# A nanobody at the pocket and loops of a bacterial dihydrofolate reductase

This site asks a binder to handle several kinds of chemistry at once. A hydrophobic pocket lies beside loops whose backbone polar groups need partners, and the surrounding surface carries both acids and arginines. The target is dihydrofolate reductase from Burkholderiaceae, and the binder is a 117-residue nanobody. Every structure here is a computed model, and every binding outcome is a prediction drawn from such models, not a measurement.

Target sequence: MLNGKRISMIAAMARNRVIGAANDIPWRVPGEQRRFRQLTEGNLVVMGRRTFDSIGRPLPDRDVLVIGSRTVSIEGVLTCRSIQEAIEIISNDLRDEVFIAGGEQIYRQFLQYADTIYLTEIDLEPVGDTTFPDLPADFACVQKSHVAAPTAYTLMTYNRVLD

Starting nanobody: EVQLVESGGGLVQPGGSLRLSCAASGGTLSIFSMGWFRQAPGKEREFVAAIARSGGITAYADSVKGRFTISADNSKNTAYLQMNSLKPEDTAVYYCAKTSFLTDPDWGQGTLVTVSS

Structure prediction before any mutation:
Amino acid sequence: MLNGKRISMIAAMARNRVIGAANDIPWRVPGEQRRFRQLTEGNLVVMGRRTFDSIGRPLPDRDVLVIGSRTVSIEGVLTCRSIQEAIEIISNDLRDEVFIAGGEQIYRQFLQYADTIYLTEIDLEPVGDTTFPDLPADFACVQKSHVAAPTAYTLMTYNRVLD
Amino acid sequence: EVQLVESGGGLVQPGGSLRLSCAASGGTLSIFSMGWFRQAPGKEREFVAAIARSGGITAYADSVKGRFTISADNSKNTAYLQMNSLKPEDTAVYYCAKTSFLTDPDWGQGTLVTVSS
């Protein structure tokens, strides 16, 4: 929860928790992108500059906020230069929910506010030093679905279990 | 939109080596992840290897670990797959792709690799 907004994190990681440096996972699973699209459609999606540069285009049917200390205007997206500016933009957004789409530093900065985490775990063990943050102890898995494929994956939803 | 063109496929004997290339245009390879995938006749497309932006993260399917090496040359905007100790099971059409959790992949058209005596 952030100033009355629900904060959801959405990510894909390897079994060893490795993510791409800009949440750009170097493997591909059919249908994975559909889950992200279905969850975020119509909403504000917040990401770091490296993550946005990695995808190279606006997301259809979503508003994107890009955070980067060296921010320049980007056609079709909202931009800001700090987490503090991002919080202000998020607080003034008219929607009830805002999605955090990485990368690593953005996840770490917003984890304290997160109400829900939508997580895809891909059955690979890449070598890397960029990881998805460990979940705080007050998160519980409320939905889990395994998908068998040549590269298997597991779709998980975690909710913060609070008072 | 990124366009990807594979090259370097061909016929090779078991135990041989081959190097595939994936040339990118419409985007800069150093800022996105790309992967190699393969599809044998009658089988689903499967993951082979991937390299994250800037070359800092690599991943390999278990079936190719120790035999295949993925790399990138940012000055040529090109990724490579070095395939050593090739086996008949490696026979497939090999595709490169720009992959992201956030967007649909951009696929190349594929290059055929045949490993047979």

Residues are numbered sequentially along each chain, not by an antibody scheme. In the starting model, the binder's CDR3 places Phe101 and Leu102 in the pocket, while CDR1, CDR2 and part of the framework lie over the neighboring surface. Each mutant is made from, and compared with, the template, meaning the best design so far.

## The CDR2 contact surface

For the Thr58Arg mutant, predicted binding to the target stays about the same. The binder's Thr58 only grazes target Pro126 and Val127, and arginine does no more. Elsewhere, binder Glu1 gains a salt bridge to target Arg57, and binder Ala59 loses contact with target Pro126. The side chain at 58 seems to contribute little, and the template is unchanged.

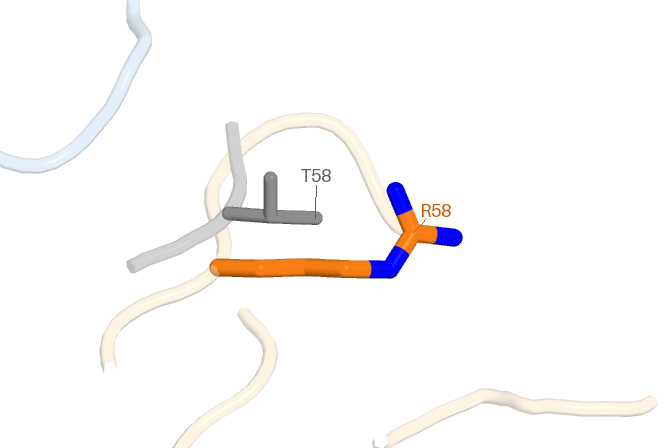
Thr58Arg, with the old side chain in gray and the new one in orange; target residues, blue in these close-ups, are too distant to be drawn here. These views use one predicted model apiece and draw its polar contacts as dashes; the text goes by what most predictions agree on, which may be fewer bonds.

Following Ala52Glu, predicted binding is enhanced. The alanine has no steady contact, whereas glutamate packs against target Gly20 and Ala21 and hydrogen-bonds to the backbone of Ala21 and Ala22. A carboxylate is a good acceptor for backbone NH groups, which likely explains the gain. An unfavorable approach between binder Arg53 and target Arg50 also disappears, although binder Phe37 loses its packing on target Trp27 and Arg28. This mutant becomes the template.

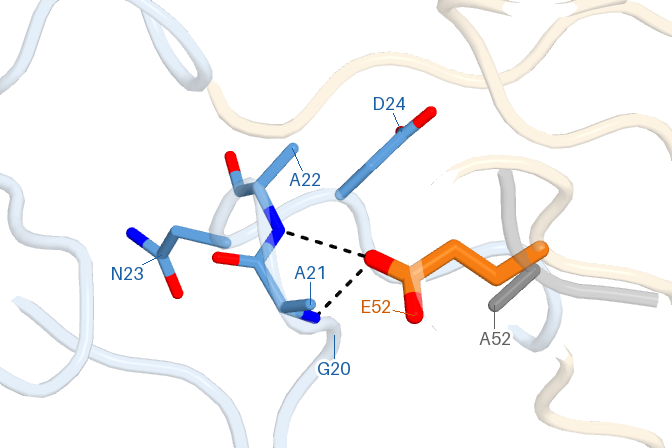
Ala52Glu beside the target loop from Gly20 to Asp24.

## The pocket and its rim

The Leu102Asn mutant is predicted to bind less strongly than the template. The binder's leucine packs on target Phe36 and Leu59; asparagine still reaches Phe36 but touches Ile55 in place of Leu59. An amide among these nonpolar groups probably gives up water without finding replacement hydrogen bonds. The backbone of binder Phe101 also loses a hydrogen bond to target Arg28. Leucine stays.

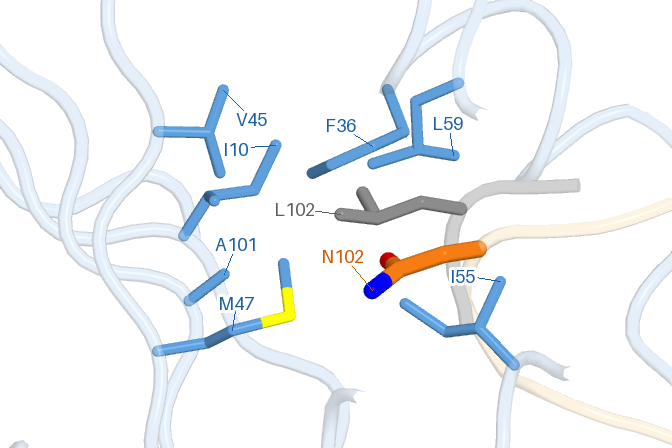
Leu102Asn among target residues including Phe36, Ile55 and Leu59.

Ser33Ala is a probable improvement. In CDR1, the serine packs on target Asp24 and Pro26 and hydrogen-bonds to Asp24 through both its backbone and its hydroxyl. Alanine keeps everything except the hydroxyl's bond. Meanwhile binder Phe37 regains target Arg28 and binder Leu102 picks up target Ile55, while a few other contacts lapse. The hydroxyl may cost more to bury than its bond repays, though the contacts alone do not settle this. The template now carries Ala52Glu + Ser33Ala.

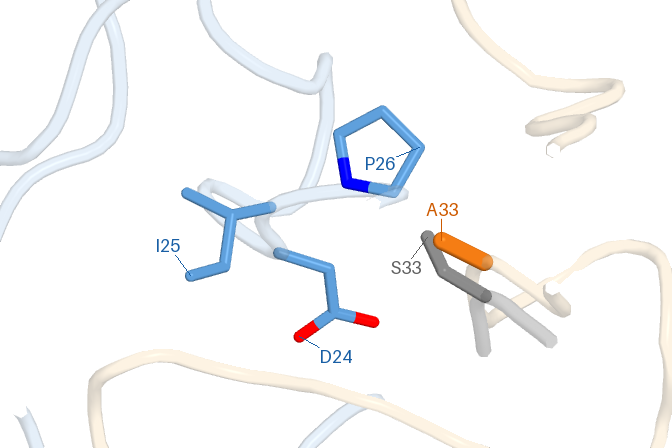
Ser33Ala next to target Asp24, Ile25 and Pro26.

Applied to the template, Gly55Lys strongly disfavors binding in the model. The binder's glycine only brushes the target, while lysine packs on target Ala21, forms a salt bridge with Asp129 and hydrogen-bonds to Thr130. However, binder Glu52 loses its packing on target Gly20 and its bond to the Ala21 backbone, and binder Ile31 leaves target Asp53. The new side chain appears to make its contacts at the expense of a better arrangement of CDR2, so glycine is kept.

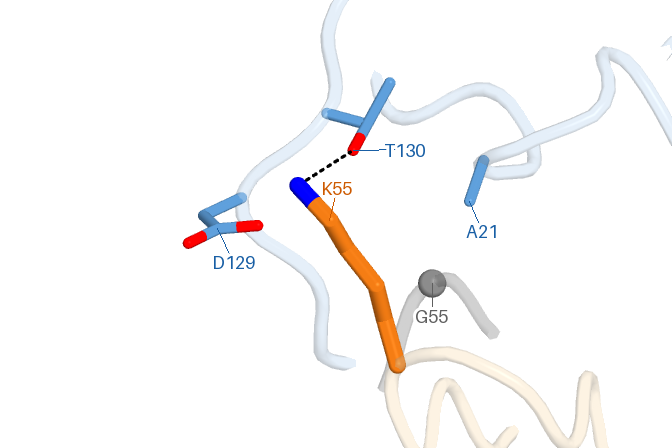
Gly55Lys with target Ala21, Asp129 and Thr130.

The predicted effect of Phe101Trp is weaker binding. The binder's phenylalanine sits among target Ile10, Ala11, Ala12, Asn23, Ile25 and Phe36. Tryptophan retains all of these and adds a hydrogen bond to the backbone of target Ala101. Yet binder Glu52 again loses its Gly20 and Ala21 backbone contacts, and binder Phe37 comes off target Arg28. The larger ring may fit only by shifting the rest of the nanobody, and it is not adopted.

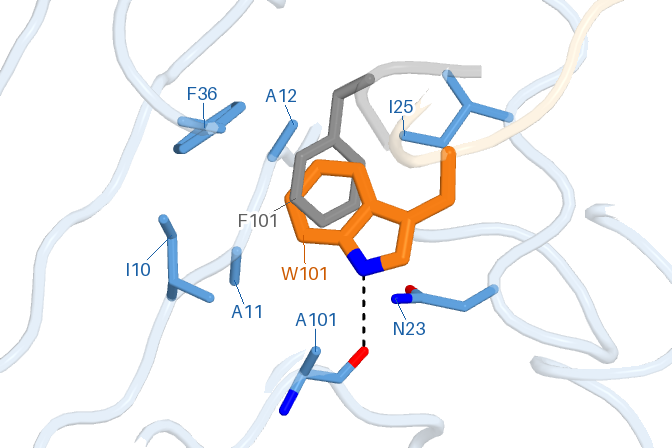
Phe101Trp surrounded by target residues including Ile10, Ala12, Ile25, Phe36 and Ala101.

## CDR2 between the target's loops

For the Ile57Tyr mutant, computed binding deteriorates sharply. The binder's isoleucine packs on target Val18, Gly20 and Pro26. Tyrosine keeps only Gly20, reaching instead to Gly128 and hydrogen-bonding to Asp129 and Thr130. Binder Glu52 suffers the same two losses as before. A long aromatic side chain seems too large for this nonpolar spot, and its polar contacts do not appear to compensate. The template stands.

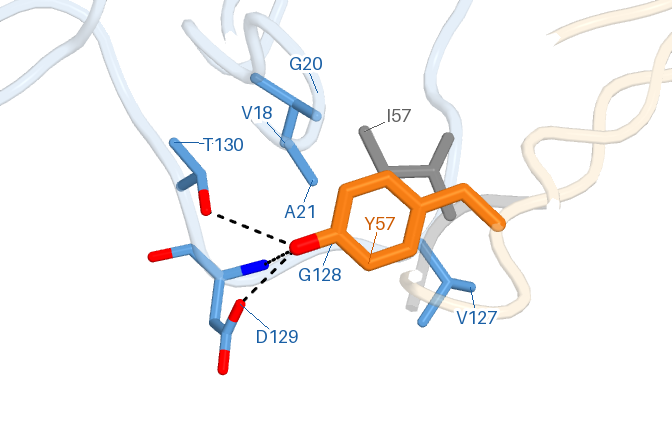
Ile57Tyr with target Val18, Gly20, Ala21 and Val127 to Thr130.

With Glu52Tyr, predicted binding is greatly reduced. Tyrosine preserves the packing on target Gly20 and Ala21, adds Pro26 and removes the glutamate's like-charge approach to target Asp24. It also forfeits the hydrogen bonds to the Ala21 and Ala22 backbone. Since glutamate outperforms both alanine and tyrosine, those bonds probably matter more than filling the space or avoiding the nearby acid. Glu52 remains.

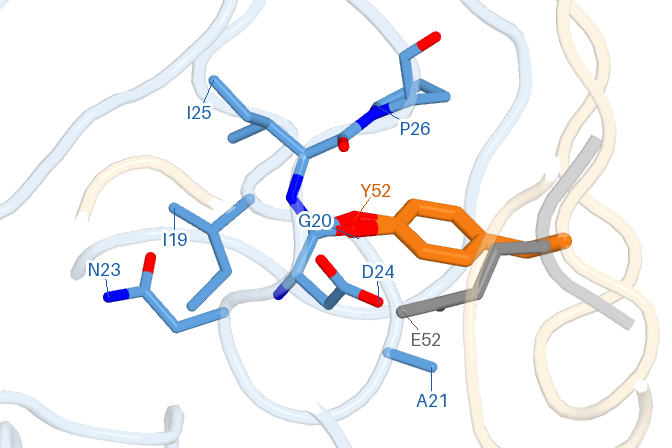
Glu52Tyr along the target loop that includes Gly20, Ala21, Asp24 and Pro26.

The Ser54Arg mutant is expected to bind more weakly than the template. The binder's serine lies lightly against target Ala21 and Ala22. Arginine packs on Ala22 but brings its positive charge close to target Arg50. Binder Ala33 also loses its backbone bond to target Asp24, and binder Glu52 its packing on Ala21. Repulsion and added bulk could both contribute, and serine is retained.

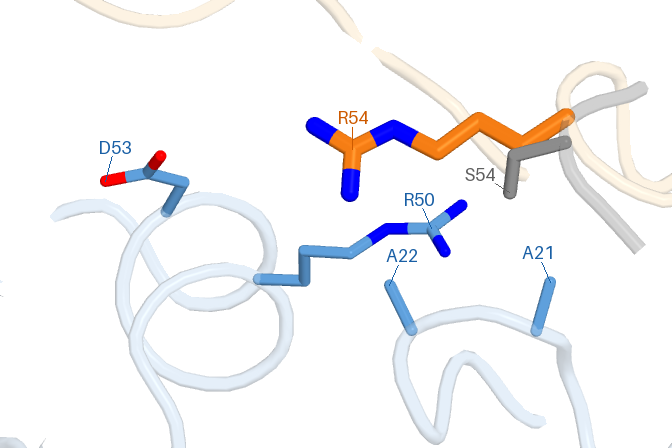
Ser54Arg with target Ala21, Ala22, Arg50 and Asp53.

Ala59Thr is a probable impairment, and a large one. The binder's alanine rests on target Pro126, whereas threonine contacts Leu124. Losses spread across the interface: binder Glu44 leaves target Pro150, binder Ile57 leaves target Gly20, and binder Ile31 leaves target Asp53. This suggests a close fit where even a small branched side chain displaces the binder. Alanine stays.

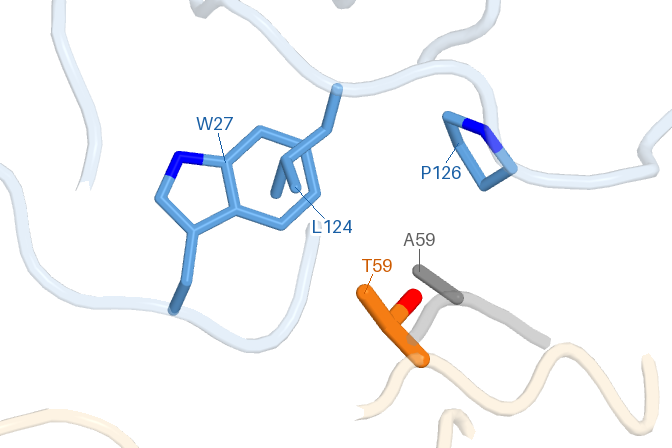
Ala59Thr near target Trp27, Leu124 and Pro126.

## Supporting positions across the CDRs

On this template, Pro105Leu is predicted to disfavor binding heavily. The CDR3 proline packs on target Arg28, and with leucine the model finds no reliable placement for the nanobody, so there are no new contacts to interpret. Proline restricts the backbone and may help hold CDR3 in the shape that enters the pocket. The mutation is dropped.

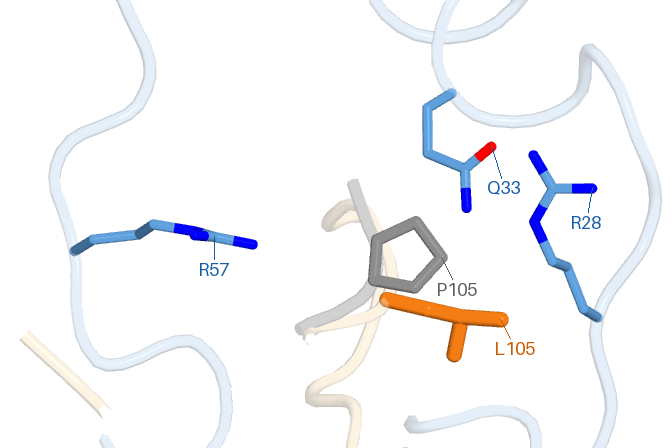
Pro105Leu, with the mutant laid onto the template's pose, near target Arg28, Gln33 and Arg57.

Thr99Ser is expected to weaken binding. The binder's threonine hydrogen-bonds to the backbone of target Ile25, while serine only skims Ile25, Arg28 and Gln33. Binder Glu52 also loses its bond to the target's Ala22 backbone. Serine still has a hydroxyl, so threonine's methyl group may help seat the side chain against this loop. Threonine is kept.

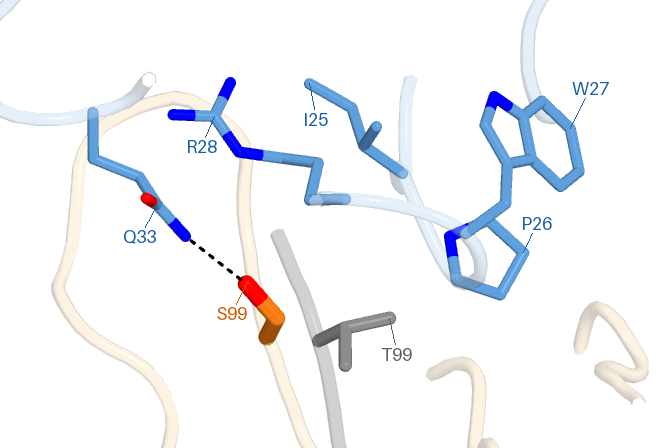
Thr99Ser beside target Ile25 to Arg28 and Gln33.

For the Phe32Gln mutant, predicted binding declines. The CDR1 phenylalanine packs on target Ser54, and glutamine makes no lasting contact. Binder Ala33 loses its backbone bond to target Asp24, and binder Lys98 its bond to the backbone of target Ile55. The ring may brace these neighbors in a way that a flexible polar chain cannot. The template keeps Phe32.

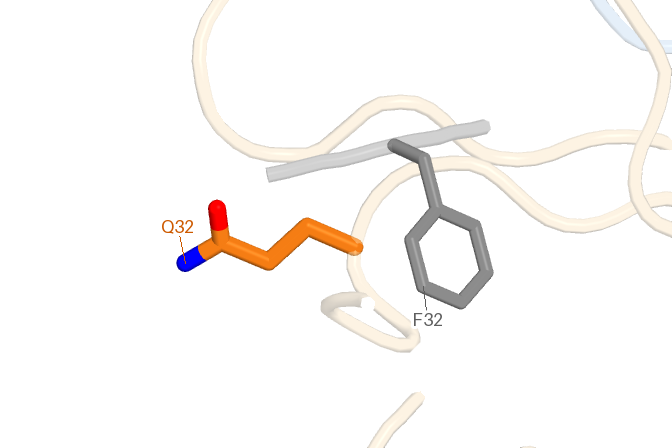
Phe32Gln, with the template laid onto the mutant's pose and no target residue near enough to be drawn.

After Gly56Leu, modelled binding is much reduced. Glycine and leucine alike make only glancing contact with target Val127 and Gly128, so direct contacts do not explain the result. Nearby, binder Glu52 loses its bond to the target's Ala22 backbone, and binder Ile57 comes off target Val18. The CDR2 turn may need a backbone geometry that glycine adopts most easily, and glycine stays.

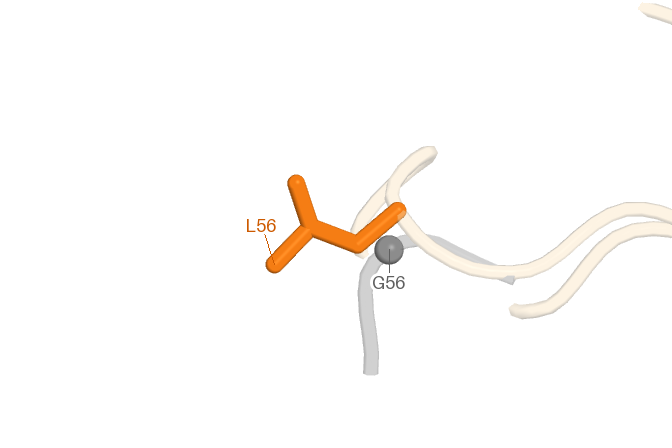
Gly56Leu, with no target residue close enough to be drawn.

The Lys98Arg mutant is predicted to bind less well than the template. Both side chains hydrogen-bond to the backbone of target Ser54 and Ile55, but the arginine also comes close to the positive charge of target Arg57. Binder Ile31 loses target Asp53 as well. Lysine's smaller head group probably serves the backbone carbonyls with less repulsion, and it is retained.

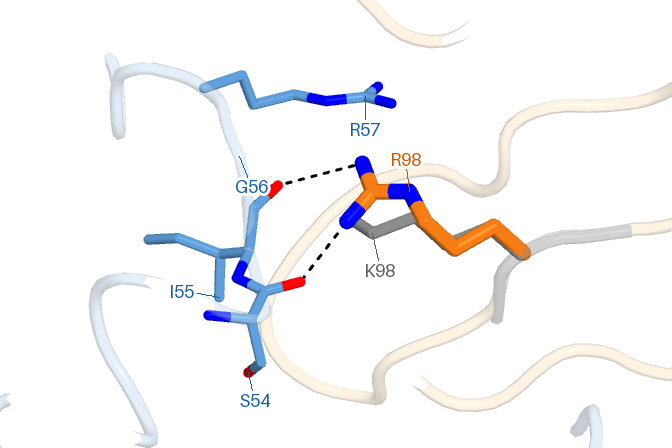
Lys98Arg alongside target Ser54, Ile55, Gly56 and Arg57.

## Around target Ile25 and Arg57

Ile57Val brings a probable improvement. The binder's isoleucine touches target Val18, Gly20 and Pro26; valine keeps Val18 and exchanges the others for Ile25. Binder Glu52 now also packs on target Ile25, binder Phe37 on target Pro26, and binder Ser100 on target Asp24. In return, binder Thr99 loses its hydrogen bond to Ile25, and binder Phe101 its packing there. One carbon fewer seems to let this target loop settle differently, consistent with tyrosine being too large. The template becomes Ala52Glu + Ser33Ala + Ile57Val.

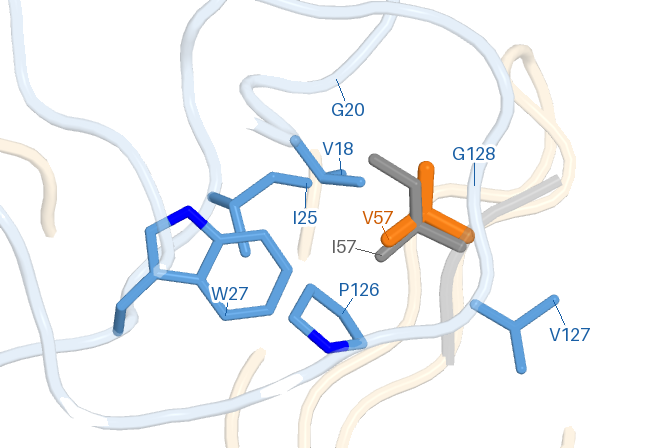
Ile57Val among target residues including Val18, Gly20, Ile25 and Trp27.

Applied to the new template, Thr99Val strongly disfavors predicted binding. The binder's threonine now packs on target Pro26, and valine does the same. Yet three recently gained contacts vanish: binder Phe37 with target Pro26, and binder Glu52 and Val57 with target Ile25. Threonine has no steady hydrogen bond to the target in this template, so its own contacts leave the size of the loss unexplained. Taken with the serine result, both its branch and its hydroxyl appear to matter, and it stays.

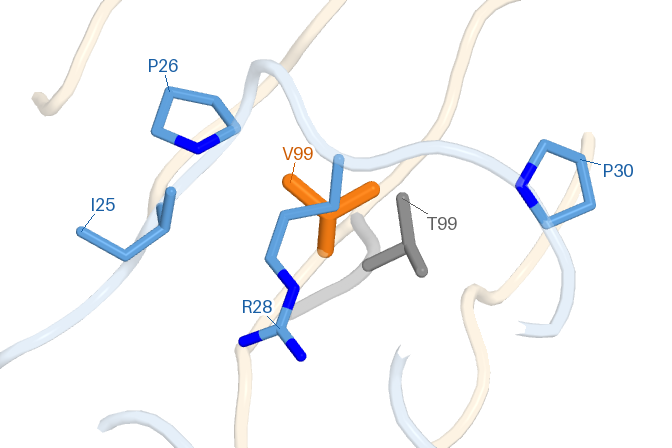
Thr99Val near target Ile25, Pro26, Arg28 and Pro30.

The predicted effect of Asp104Lys is far weaker binding. The binder's aspartate hydrogen-bonds through its backbone to target Arg57, and in the starting model it also forms a salt bridge with target Arg37. With lysine, no dependable complex emerges. Reversing the charge beside two arginines is a plausible cause, though no mutant contacts are available to confirm it. Aspartate is kept.

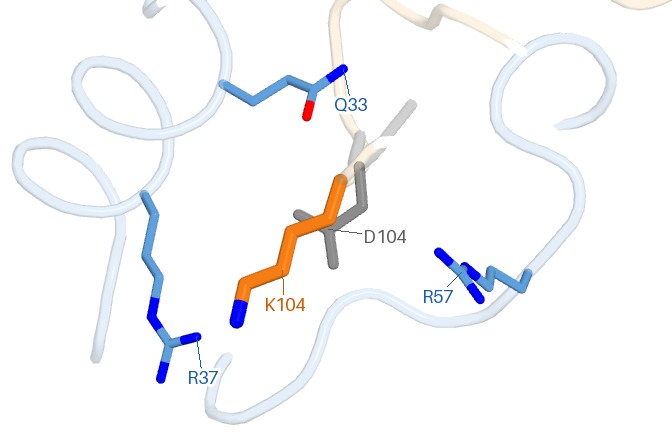
Asp104Lys with target Gln33, Arg37 and Arg57.

## What the site asks of a binder

The best design is Ser33Ala + Ala52Glu + Ile57Val. It is predicted to bind far better than the starting nanobody, and its interface is modelled with confidence.

Final nanobody: EVQLVESGGGLVQPGGSLRLSCAASGGTLSIFAMGWFRQAPGKEREFVAAIERSGGVTAYADSVKGRFTISADNSKNTAYLQMNSLKPEDTAVYYCAKTSFLTDPDWGQGTLVTVSS

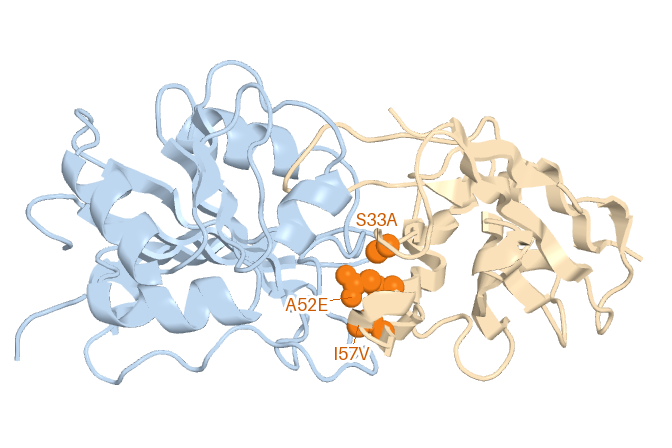
The final complex, with the target in pale blue, the binder in pale orange and the side chains that differ from the start as orange spheres.

In the pocket, the predictions favor nonpolar side chains of the right size: binder Phe101 against target Ile10, Ala11, Ala12 and Phe36, and binder Leu102 against target Phe36 and Ile55. Along the target loop from Gly20 to Pro26, they favor a carboxylate at binder position 52 to engage the backbone, with compact Ala33 and Val57 nearby. On the basic side, they favor binder Lys98 on the target's Ser54 and Ile55 backbone, and an acid at 104, with binder Asp106 pairing with target Arg57.

The models also prefer to keep the binder's Phe32, Gly55, Gly56, Ala59, Thr99 and Pro105, which probably maintain loop shape and fit. Position 58 tolerates arginine without predicted benefit. The changes to avoid are added bulk at binder positions 54 to 57 and 59, an amide or a larger ring in the pocket, and new positive charge near the target's arginines. Above all, the predictions favor preserving Glu52's bonds to the target backbone over gaining a new hydrogen bond or salt bridge that disturbs them.